How does a small protein grip a surface that mixes negative charge with greasy side chains? The helices at this site, on a DUF4286 family protein from an Actinomycetes bacterium, carry aspartates and a glutamate among valine, isoleucine, proline, leucine and tyrosine. A binder has to cover the nonpolar parts without stranding the charges away from water.

The target sequence is: MDMSTQDPFFVAGFDVTADADTEFNEWYDSVHIPDALGIGGFRSVTRLVRAGEYDNTFGPKYLNLYQVSSQSDFEAGWDTDYRRASSADFNRWGPSLRNGHVGLYVPFER

The starting design, a 64-residue minibinder, is: MKNFYRKYTPKELKKAKKKLKKLAKQIEEVKKSKGDPEKKKKELVELKRQYNRLAWRIKLSEAN

Co-folded model of the target and the binder:
């Protein structure tokens, strides 16, 4: 079953207020991504932007998909001062962010 | 997606790689230093973040 070989993903999704959108994304790409990829267990990132509106379309404008090596590696890296410093800098953007969702997602077992 | 950085010129890239080596050395020096463990820990976090940000920009500048 191909699903059992897929890595988990840490997913961060949010909208950004119009006045902060350009500055936030420049900061995200230049500062936050290298910070995040330095967290133990984080292998890569794919940034996505919602391409349109369709019937029953929901969810944030931006999705950031971080491939992680395993759930246990994610948990070990998450409980570090390095990660906390990165999160503290991200959280300063809070007034400019809307509909924020973060979480670790693992392959769906059937 | 788009690269939001301006790529380093060849001259800037040479300087950036030299700075990266200095950061690596500084990280090792702090690891070996004696003093307040909490101050040392905080300094290492910030140096590693600086290292990773610079390494990232170098990587993007060498792409294509």
């Amino acid at each position: 079953m191909d699903m059992s070989t897929q890595d988990p993903f840490f997913v961060a999704g949010f909208d950004v207020t119009a006045d902060a959108d350009t500055e936030f994304n420049e900061w995200y790409d230049s500062v936050h991504i290298p910070d995040a990829l330095g967290i133990g267990g984080f292998r890569s990132v794919t940034r996505l932007v919602r391409a349109g509106e369709y019937d029953n379309t929901f969810g944030p404008k931006y999705l950031n998909l971080y491939q992680v090596s395993s759930q246990s590696d994610f948990e070990a890296g998450w409980d570090t001062d390095y990660r906390r410093a990165s999160s503290a800098d991200f959280n300063r953007w809070g007034p400019s962010l809307r509909n924020g969702h973060v979480g670790l997602y693992v392959p769906f077992e059937r | 997606m788009k690269n939001f950085y301006r790529k380093y010129t060849p001259k800037e890239l040479k300087k950036a790689k030299k700075k990266l080596k200095k950061l690596a050395k500084q990280i090792e020096e702090v690891k070996k230093s004696k003093g307040d463990p909490e101050k040392k820990k905080k300094e290492l976090v910030e140096l590693k973040r600086q290292y990773n940000r610079l390494a990232w920009r170098i990587k993007l500048s060498e792409a294509n």

All structures and binding changes here are computational predictions, not laboratory observations. The binder meets the target mainly through its second helix, where K41, R49 and R53 form salt bridges and V45, K48, N52 and W56 add further contacts. Each variant mutates the binder and is compared with the parent sequence, the best design up to that point.

Is binding to the target preserved, improved, or reduced following F4Y? Preserved, the model predicts. F4, in a loop near the binder's N-terminus, only grazes target E26. Tyrosine grazes E26 and S30, so its added hydroxyl seems to find little to do. The parent sequence stays.

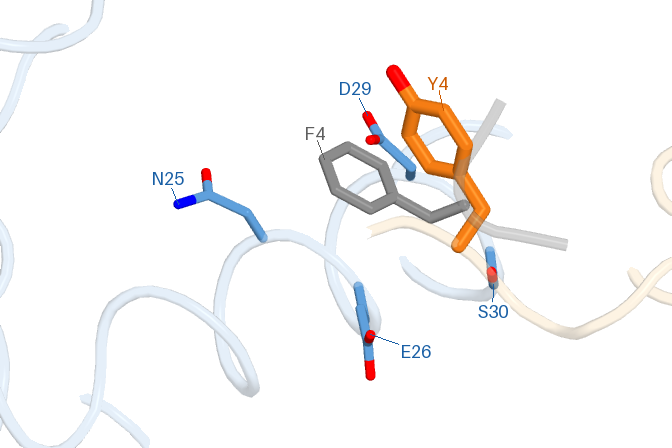
F4Y near target N25, E26, D29 and S30, with the old side chain gray, the new one orange and target residues blue. Throughout, dashed lines are the polar contacts of just the one model drawn; the description keeps to bonds found in a majority of the models.

Would you expect Y5M to loosen this binder's hold on the target? No, the predicted hold is about the same. In the same loop, Y5 rests against target S30, while methionine reaches both D29 and S30. A flexible chain apparently serves as well as a ring, and Y5 is kept.

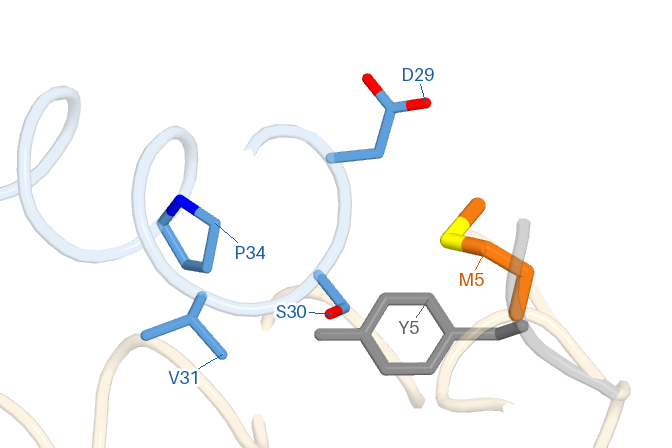
Y5M with target D29, S30, V31 and P34.

Up, down, or flat: how does R49K affect binding? Down, by prediction. From the second helix, R49 forms salt bridges with target D35 and D89 and lies against Y82 and A85. The lysine variant cannot be placed reliably, so its contacts are unknown. Lysine keeps the charge, which suggests that arginine's broad, flat tip matters. R49 stays.

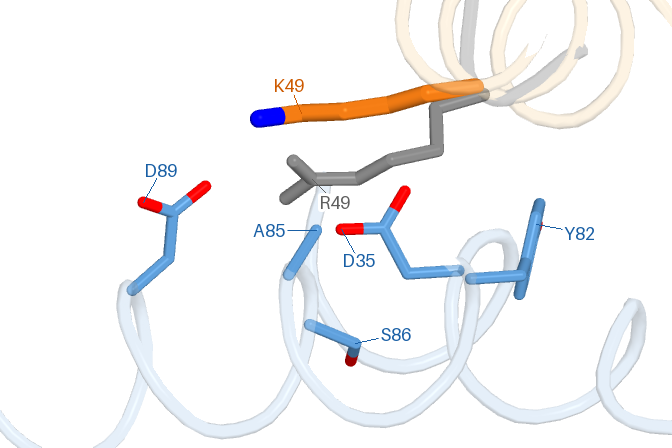
R49K laid onto the earlier design's pose, with target D35, Y82, A85, S86 and D89.

Would the F4G variant bind the target more weakly than the parent sequence, or more strongly? Probably neither; the predictions are roughly equal. A glancing contact with target E26 gives way to one with S30. The whole ring can go, so it seems to contribute little, and the parent sequence stands.

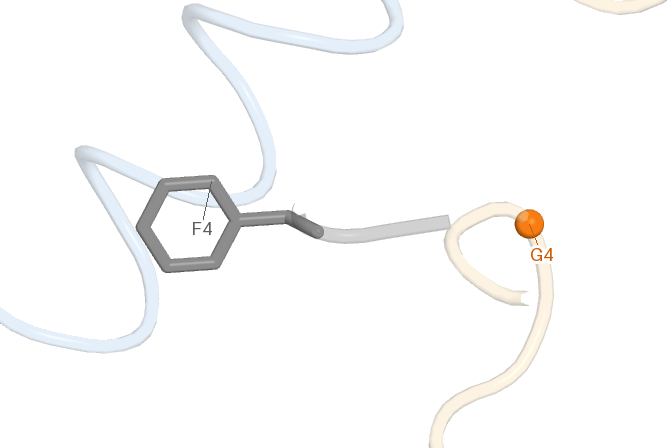
F4G, with the old binder laid onto the new pose and no target residue near enough to draw.

Does Y5F affect how the binder binds the target? It doesn't appear to in the model. Phenylalanine sits against target S30 as tyrosine does, although binder K41 no longer leans on target D81. The hydroxyl looks dispensable in this design, but the mutation is not adopted.

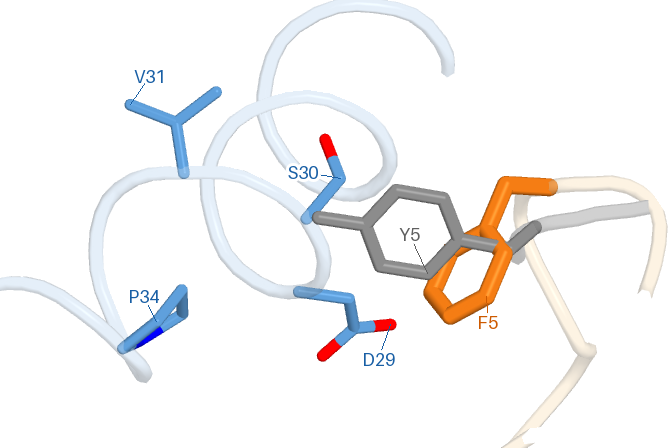
Y5F with target D29, S30, V31 and P34.

Is binding preserved, improved, or reduced following W56A? Reduced, in the prediction. W56, late in the second helix, covers target I33, P34 and L37 and hydrogen-bonds to the backbone of D29. Alanine reaches only P34, and binder R53 loses its own contact with that proline. Losing both nonpolar cover and a hydrogen bond is the likely cost, so W56 stays.

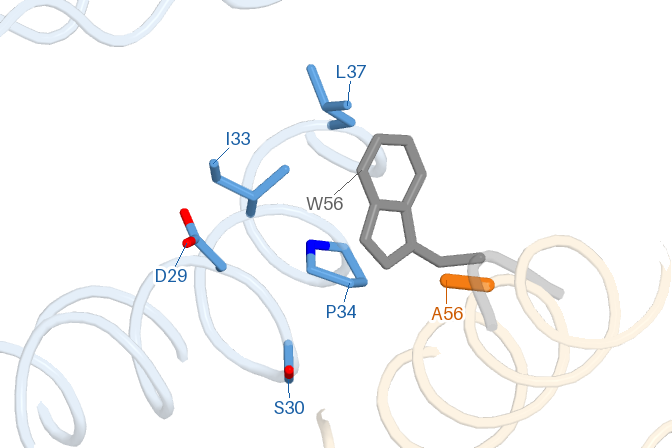
W56A with target D29, S30, I33, P34 and L37.

Would you expect N52D to loosen the binder's hold? Yes, the predicted hold loosens greatly. N52, on the second helix, hydrogen-bonds to target Y82, and the aspartate variant yields no dependable arrangement to inspect. The two side chains are similar in shape, so bringing negative charge to an acidic surface is the probable fault. N52 remains.

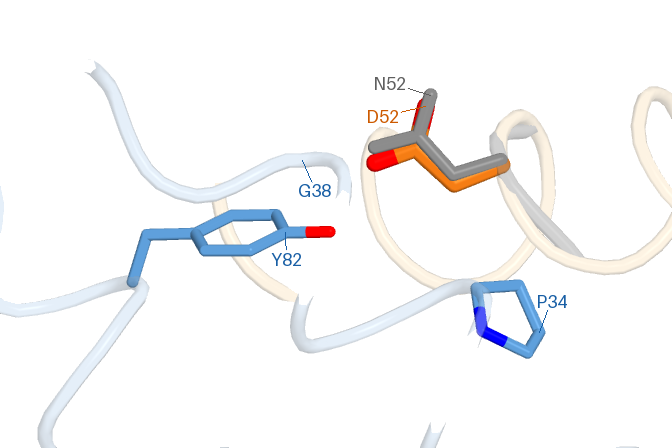
N52D laid onto the earlier design's pose, with target P34, G38 and Y82.

Up, down, or flat: how does V45I affect binding? Up, the model says. On the second helix, both side chains meet target D81 and Y82, and isoleucine's extra carbon may fill the space better. The interface also shifts: binder Y5 gains contact and a hydrogen bond with target D29, and binder N52 reaches P34. Meanwhile binder K48 leaves Y82, R49 leaves A85, and R53 loses its salt bridge to D89. This variant becomes the parent sequence.

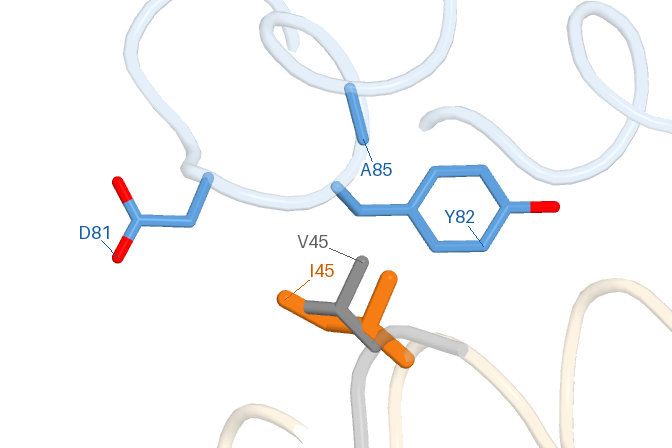
V45I with target D81, Y82 and A85.

With I45 in place, would F4Y bind more weakly or more strongly? More weakly, the model predicts. F4 now lies against target D29 and S30. Tyrosine instead meets E26, S30 and V31, with a backbone hydrogen bond to S30, and binder Y5 gains one to the backbone of target N25. These contacts do not explain the decline, but a mutation that is neutral in one design can evidently cost something in another. F4 stays.

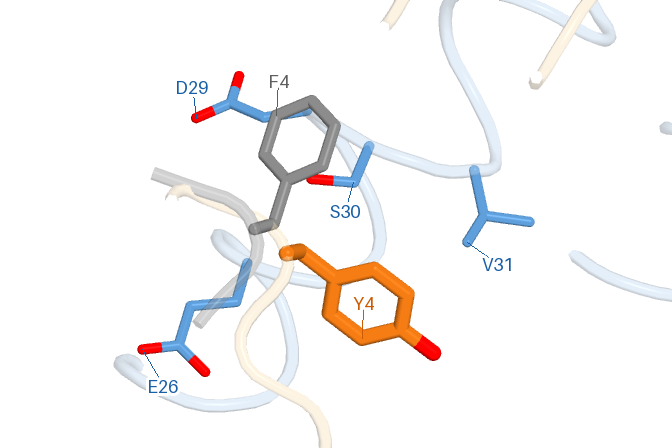
F4Y with target E26, D29, S30 and V31.

Does I45N affect how the binder binds? It seems to: predicted binding weakens sharply. Asparagine keeps the contact with target Y82 but loses D81. Binder R49 trades its D89 salt bridge for hydrogen bonds to S86 and the Y82 backbone, and binder F4 leaves D29. A polar amide is probably a poor substitute for hydrocarbon here, and I45 is retained.

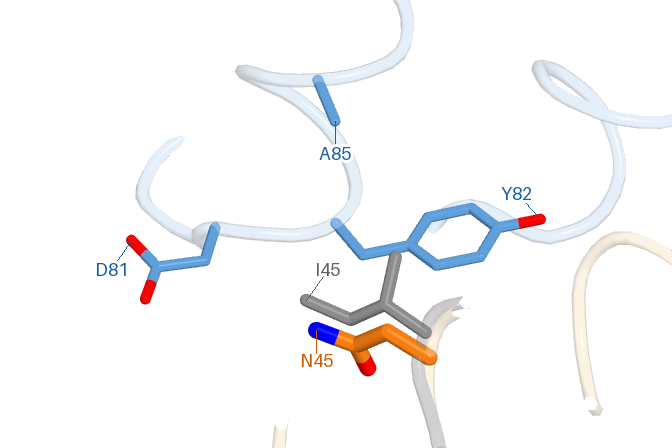
I45N with target D81, Y82 and A85.

Is binding preserved, improved, or reduced following R49Q? Greatly reduced, by prediction. Arginine's salt bridges to target D35 and D89 disappear, along with its Y82 contact. Glutamine instead touches G38 and hydrogen-bonds to its backbone, while binder F4 meets target E26. The shorter, neutral side chain seems unable to anchor the helix in its former place, so R49 stays.

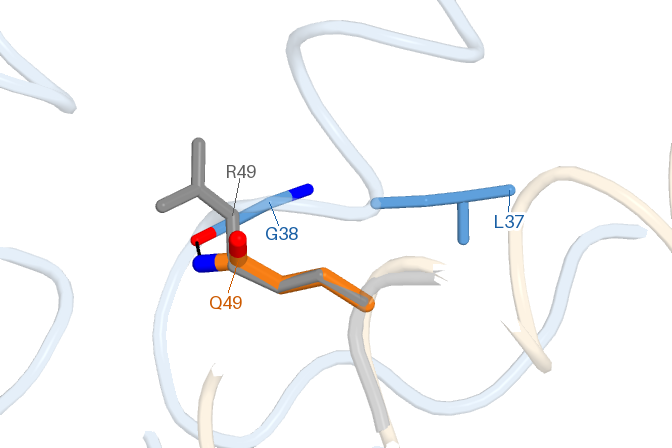
R49Q, with the old binder laid onto the new pose, near target L37 and G38.

Would you expect R49F to loosen the binder's hold? No, it is predicted to tighten it. Phenylalanine gives up both salt bridges but keeps contact with target D35 and Y82 and adds A85 and S86. Exposed salt bridges compete with water and often yield little net gain, so a well-fitted flat ring may be worth more. The parent sequence now carries V45I/R49F.

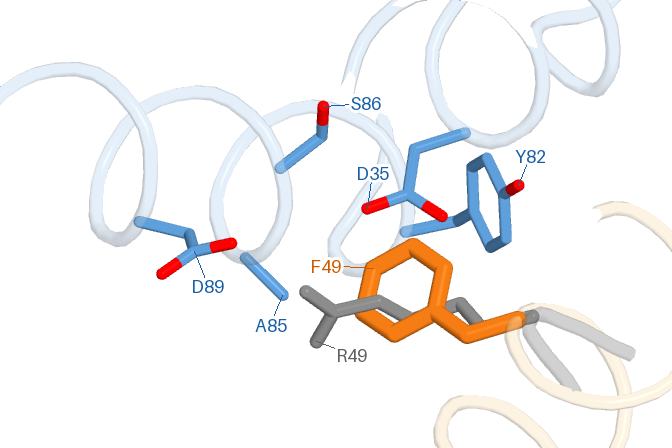
R49F with target D35, Y82, A85, S86 and D89.

Up, down, or flat: how does F4E affect binding? Flat, in the model. F4 touches target S30, whereas glutamate makes no lasting contact and binder Y5 picks up S30 instead. The new charge can presumably stay in water, clear of the target's acids. The parent sequence is unchanged.

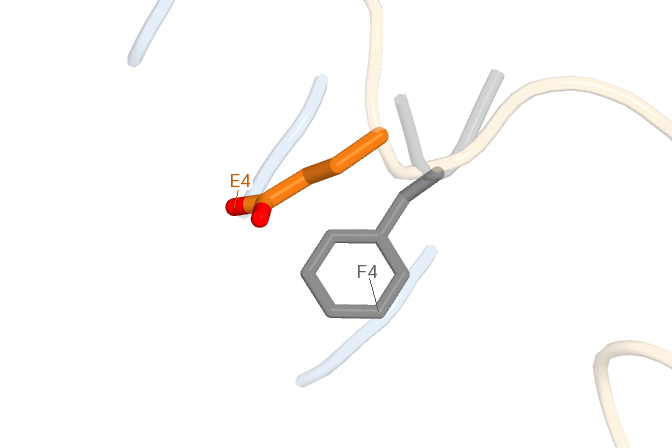
F4E, with the old binder laid onto the new pose and no target residue near enough to draw.

Would the F49Y variant bind more weakly than the parent sequence, or more strongly? Far more weakly, the prediction says. F49 fits among target D35, Y82, A85 and S86, but with tyrosine the model finds no trustworthy placement. Perhaps there is no room for a hydroxyl at the ring's tip, though no contacts are available to confirm this. F49 stays.

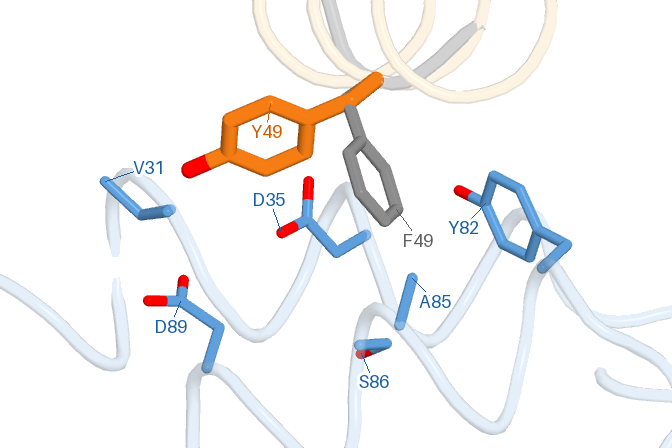
F49Y laid onto the earlier design's pose, with target V31, D35, Y82, A85, S86 and D89.

Does W56A affect binding now that I45 and F49 are present? It seems to: predicted binding weakens. Alanine again keeps only target P34, giving up I33, L37 and the hydrogen bond to the D29 backbone. Gains elsewhere on the helix apparently do not make the tryptophan redundant, and it is kept.

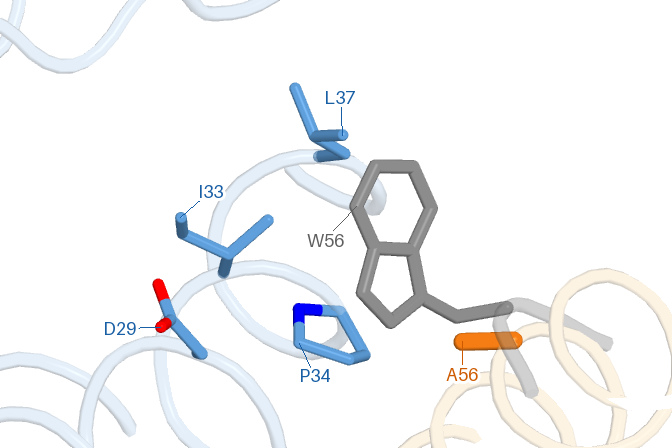
W56A with target D29, I33, P34 and L37.

Is binding preserved, improved, or reduced following F49I? Heavily reduced, as computed. Of the ring's partners on the target, isoleucine keeps Y82 and loses D35, A85 and S86. New contacts from binder F4 to target V31 and binder W56 to target S30 do not compensate. A short, branched side chain probably cannot span this space, so F49 remains.

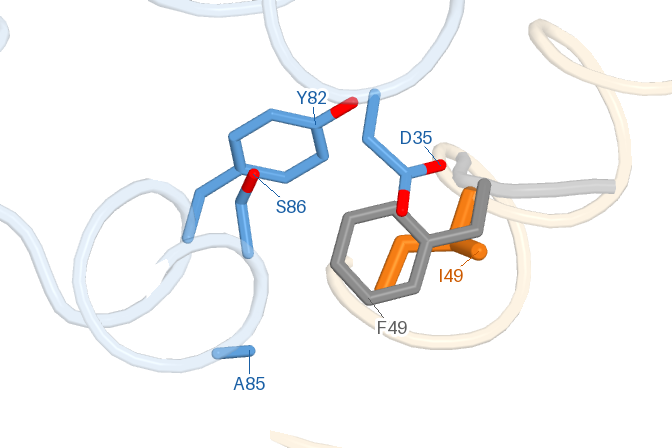
F49I with target D35, Y82, A85 and S86.

Would you expect K48M to loosen the binder's hold? No, the predicted hold tightens. In the present parent sequence, K48 on the second helix lies against target Y82, and methionine does the same. The partner is unchanged, so the gain may come from placing an uncharged, sulfur-containing chain beside the aromatic ring. M48 joins I45 and F49 in the parent sequence.

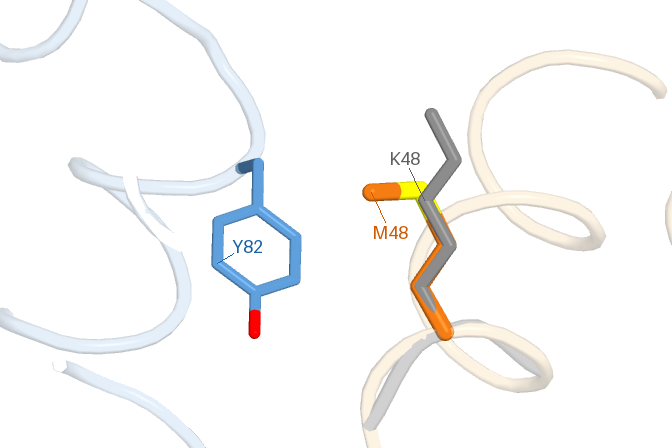
K48M with target Y82.

Up, down, or flat: how does F49L affect binding? Far down, by prediction. Leucine still meets target D35 and Y82 but falls short of A85 and S86. As with isoleucine, being nonpolar is not enough, and the ring's reach and flatness appear to count. F49 is retained.

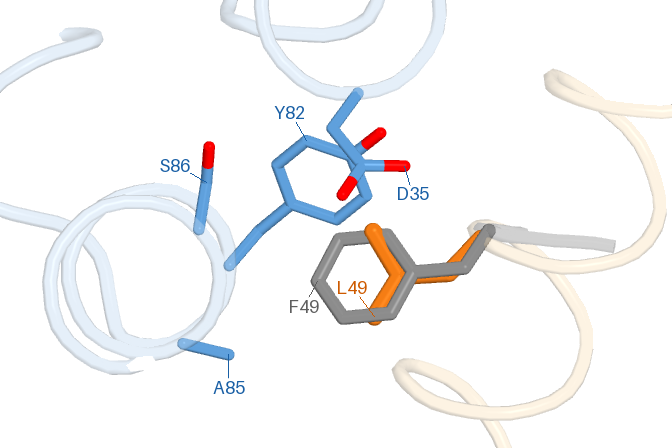
F49L with target D35, Y82, A85 and S86.

With I45, M48 and F49 in place, would N52D bind more weakly or more strongly? Much more weakly, the model predicts. Aspartate keeps the hydrogen bond to target Y82 but loses asparagine's contact with P34. Since the bond survives, the likelier trouble is a partly buried negative charge facing an acidic target. N52 stays.

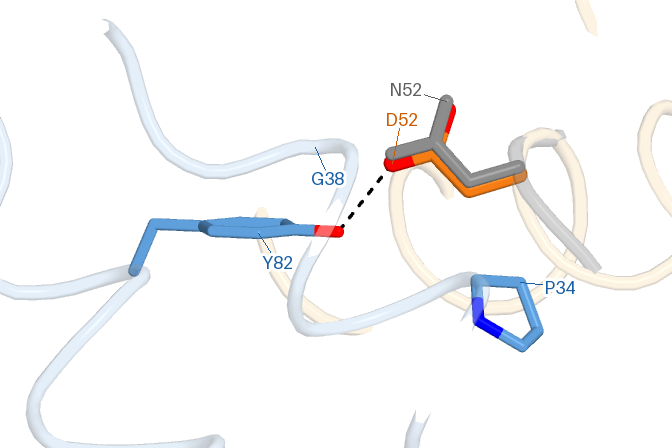
N52D with target P34, G38 and Y82.

The best design overall is V45I/K48M/R49F, which is predicted to bind far better than the starting design.

Its sequence is: MKNFYRKYTPKELKKAKKKLKKLAKQIEEVKKSKGDPEKKKKELIELMFQYNRLAWRIKLSEAN

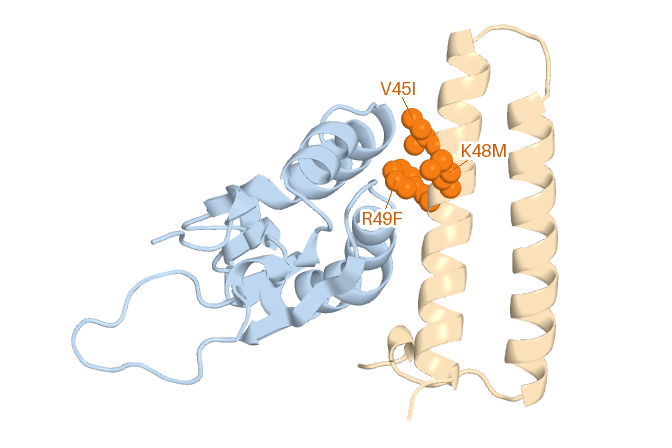
The final complex, with the target pale blue, the binder pale orange and the side chains that differ from the start as orange spheres.

The predictions favor a binder helix that surrounds target Y82 with well-fitted, uncharged side chains. Binder position 45 does best with isoleucine and poorly with asparagine, while position 48 prefers methionine to lysine. Position 49 is demanding: phenylalanine, spanning target D35, Y82, A85 and S86, beats arginine, whereas lysine, glutamine, tyrosine, isoleucine and leucine are all to be avoided. Position 52 favors a neutral amide that hydrogen-bonds to Y82, and disfavors aspartate. Position 56 favors tryptophan's large ring, which covers target I33, P34 and L37 and bonds to the D29 backbone.

Binder K41 and R53 keep salt bridges to target D81 and D35, though neither is mutated, so their worth is untested. Loop positions 4 and 5 are mostly tolerant and offer no predicted gain. On this acidic site, the predictions favor a closely fitted nonpolar center with positive charge on either side, and no added negative charge within it.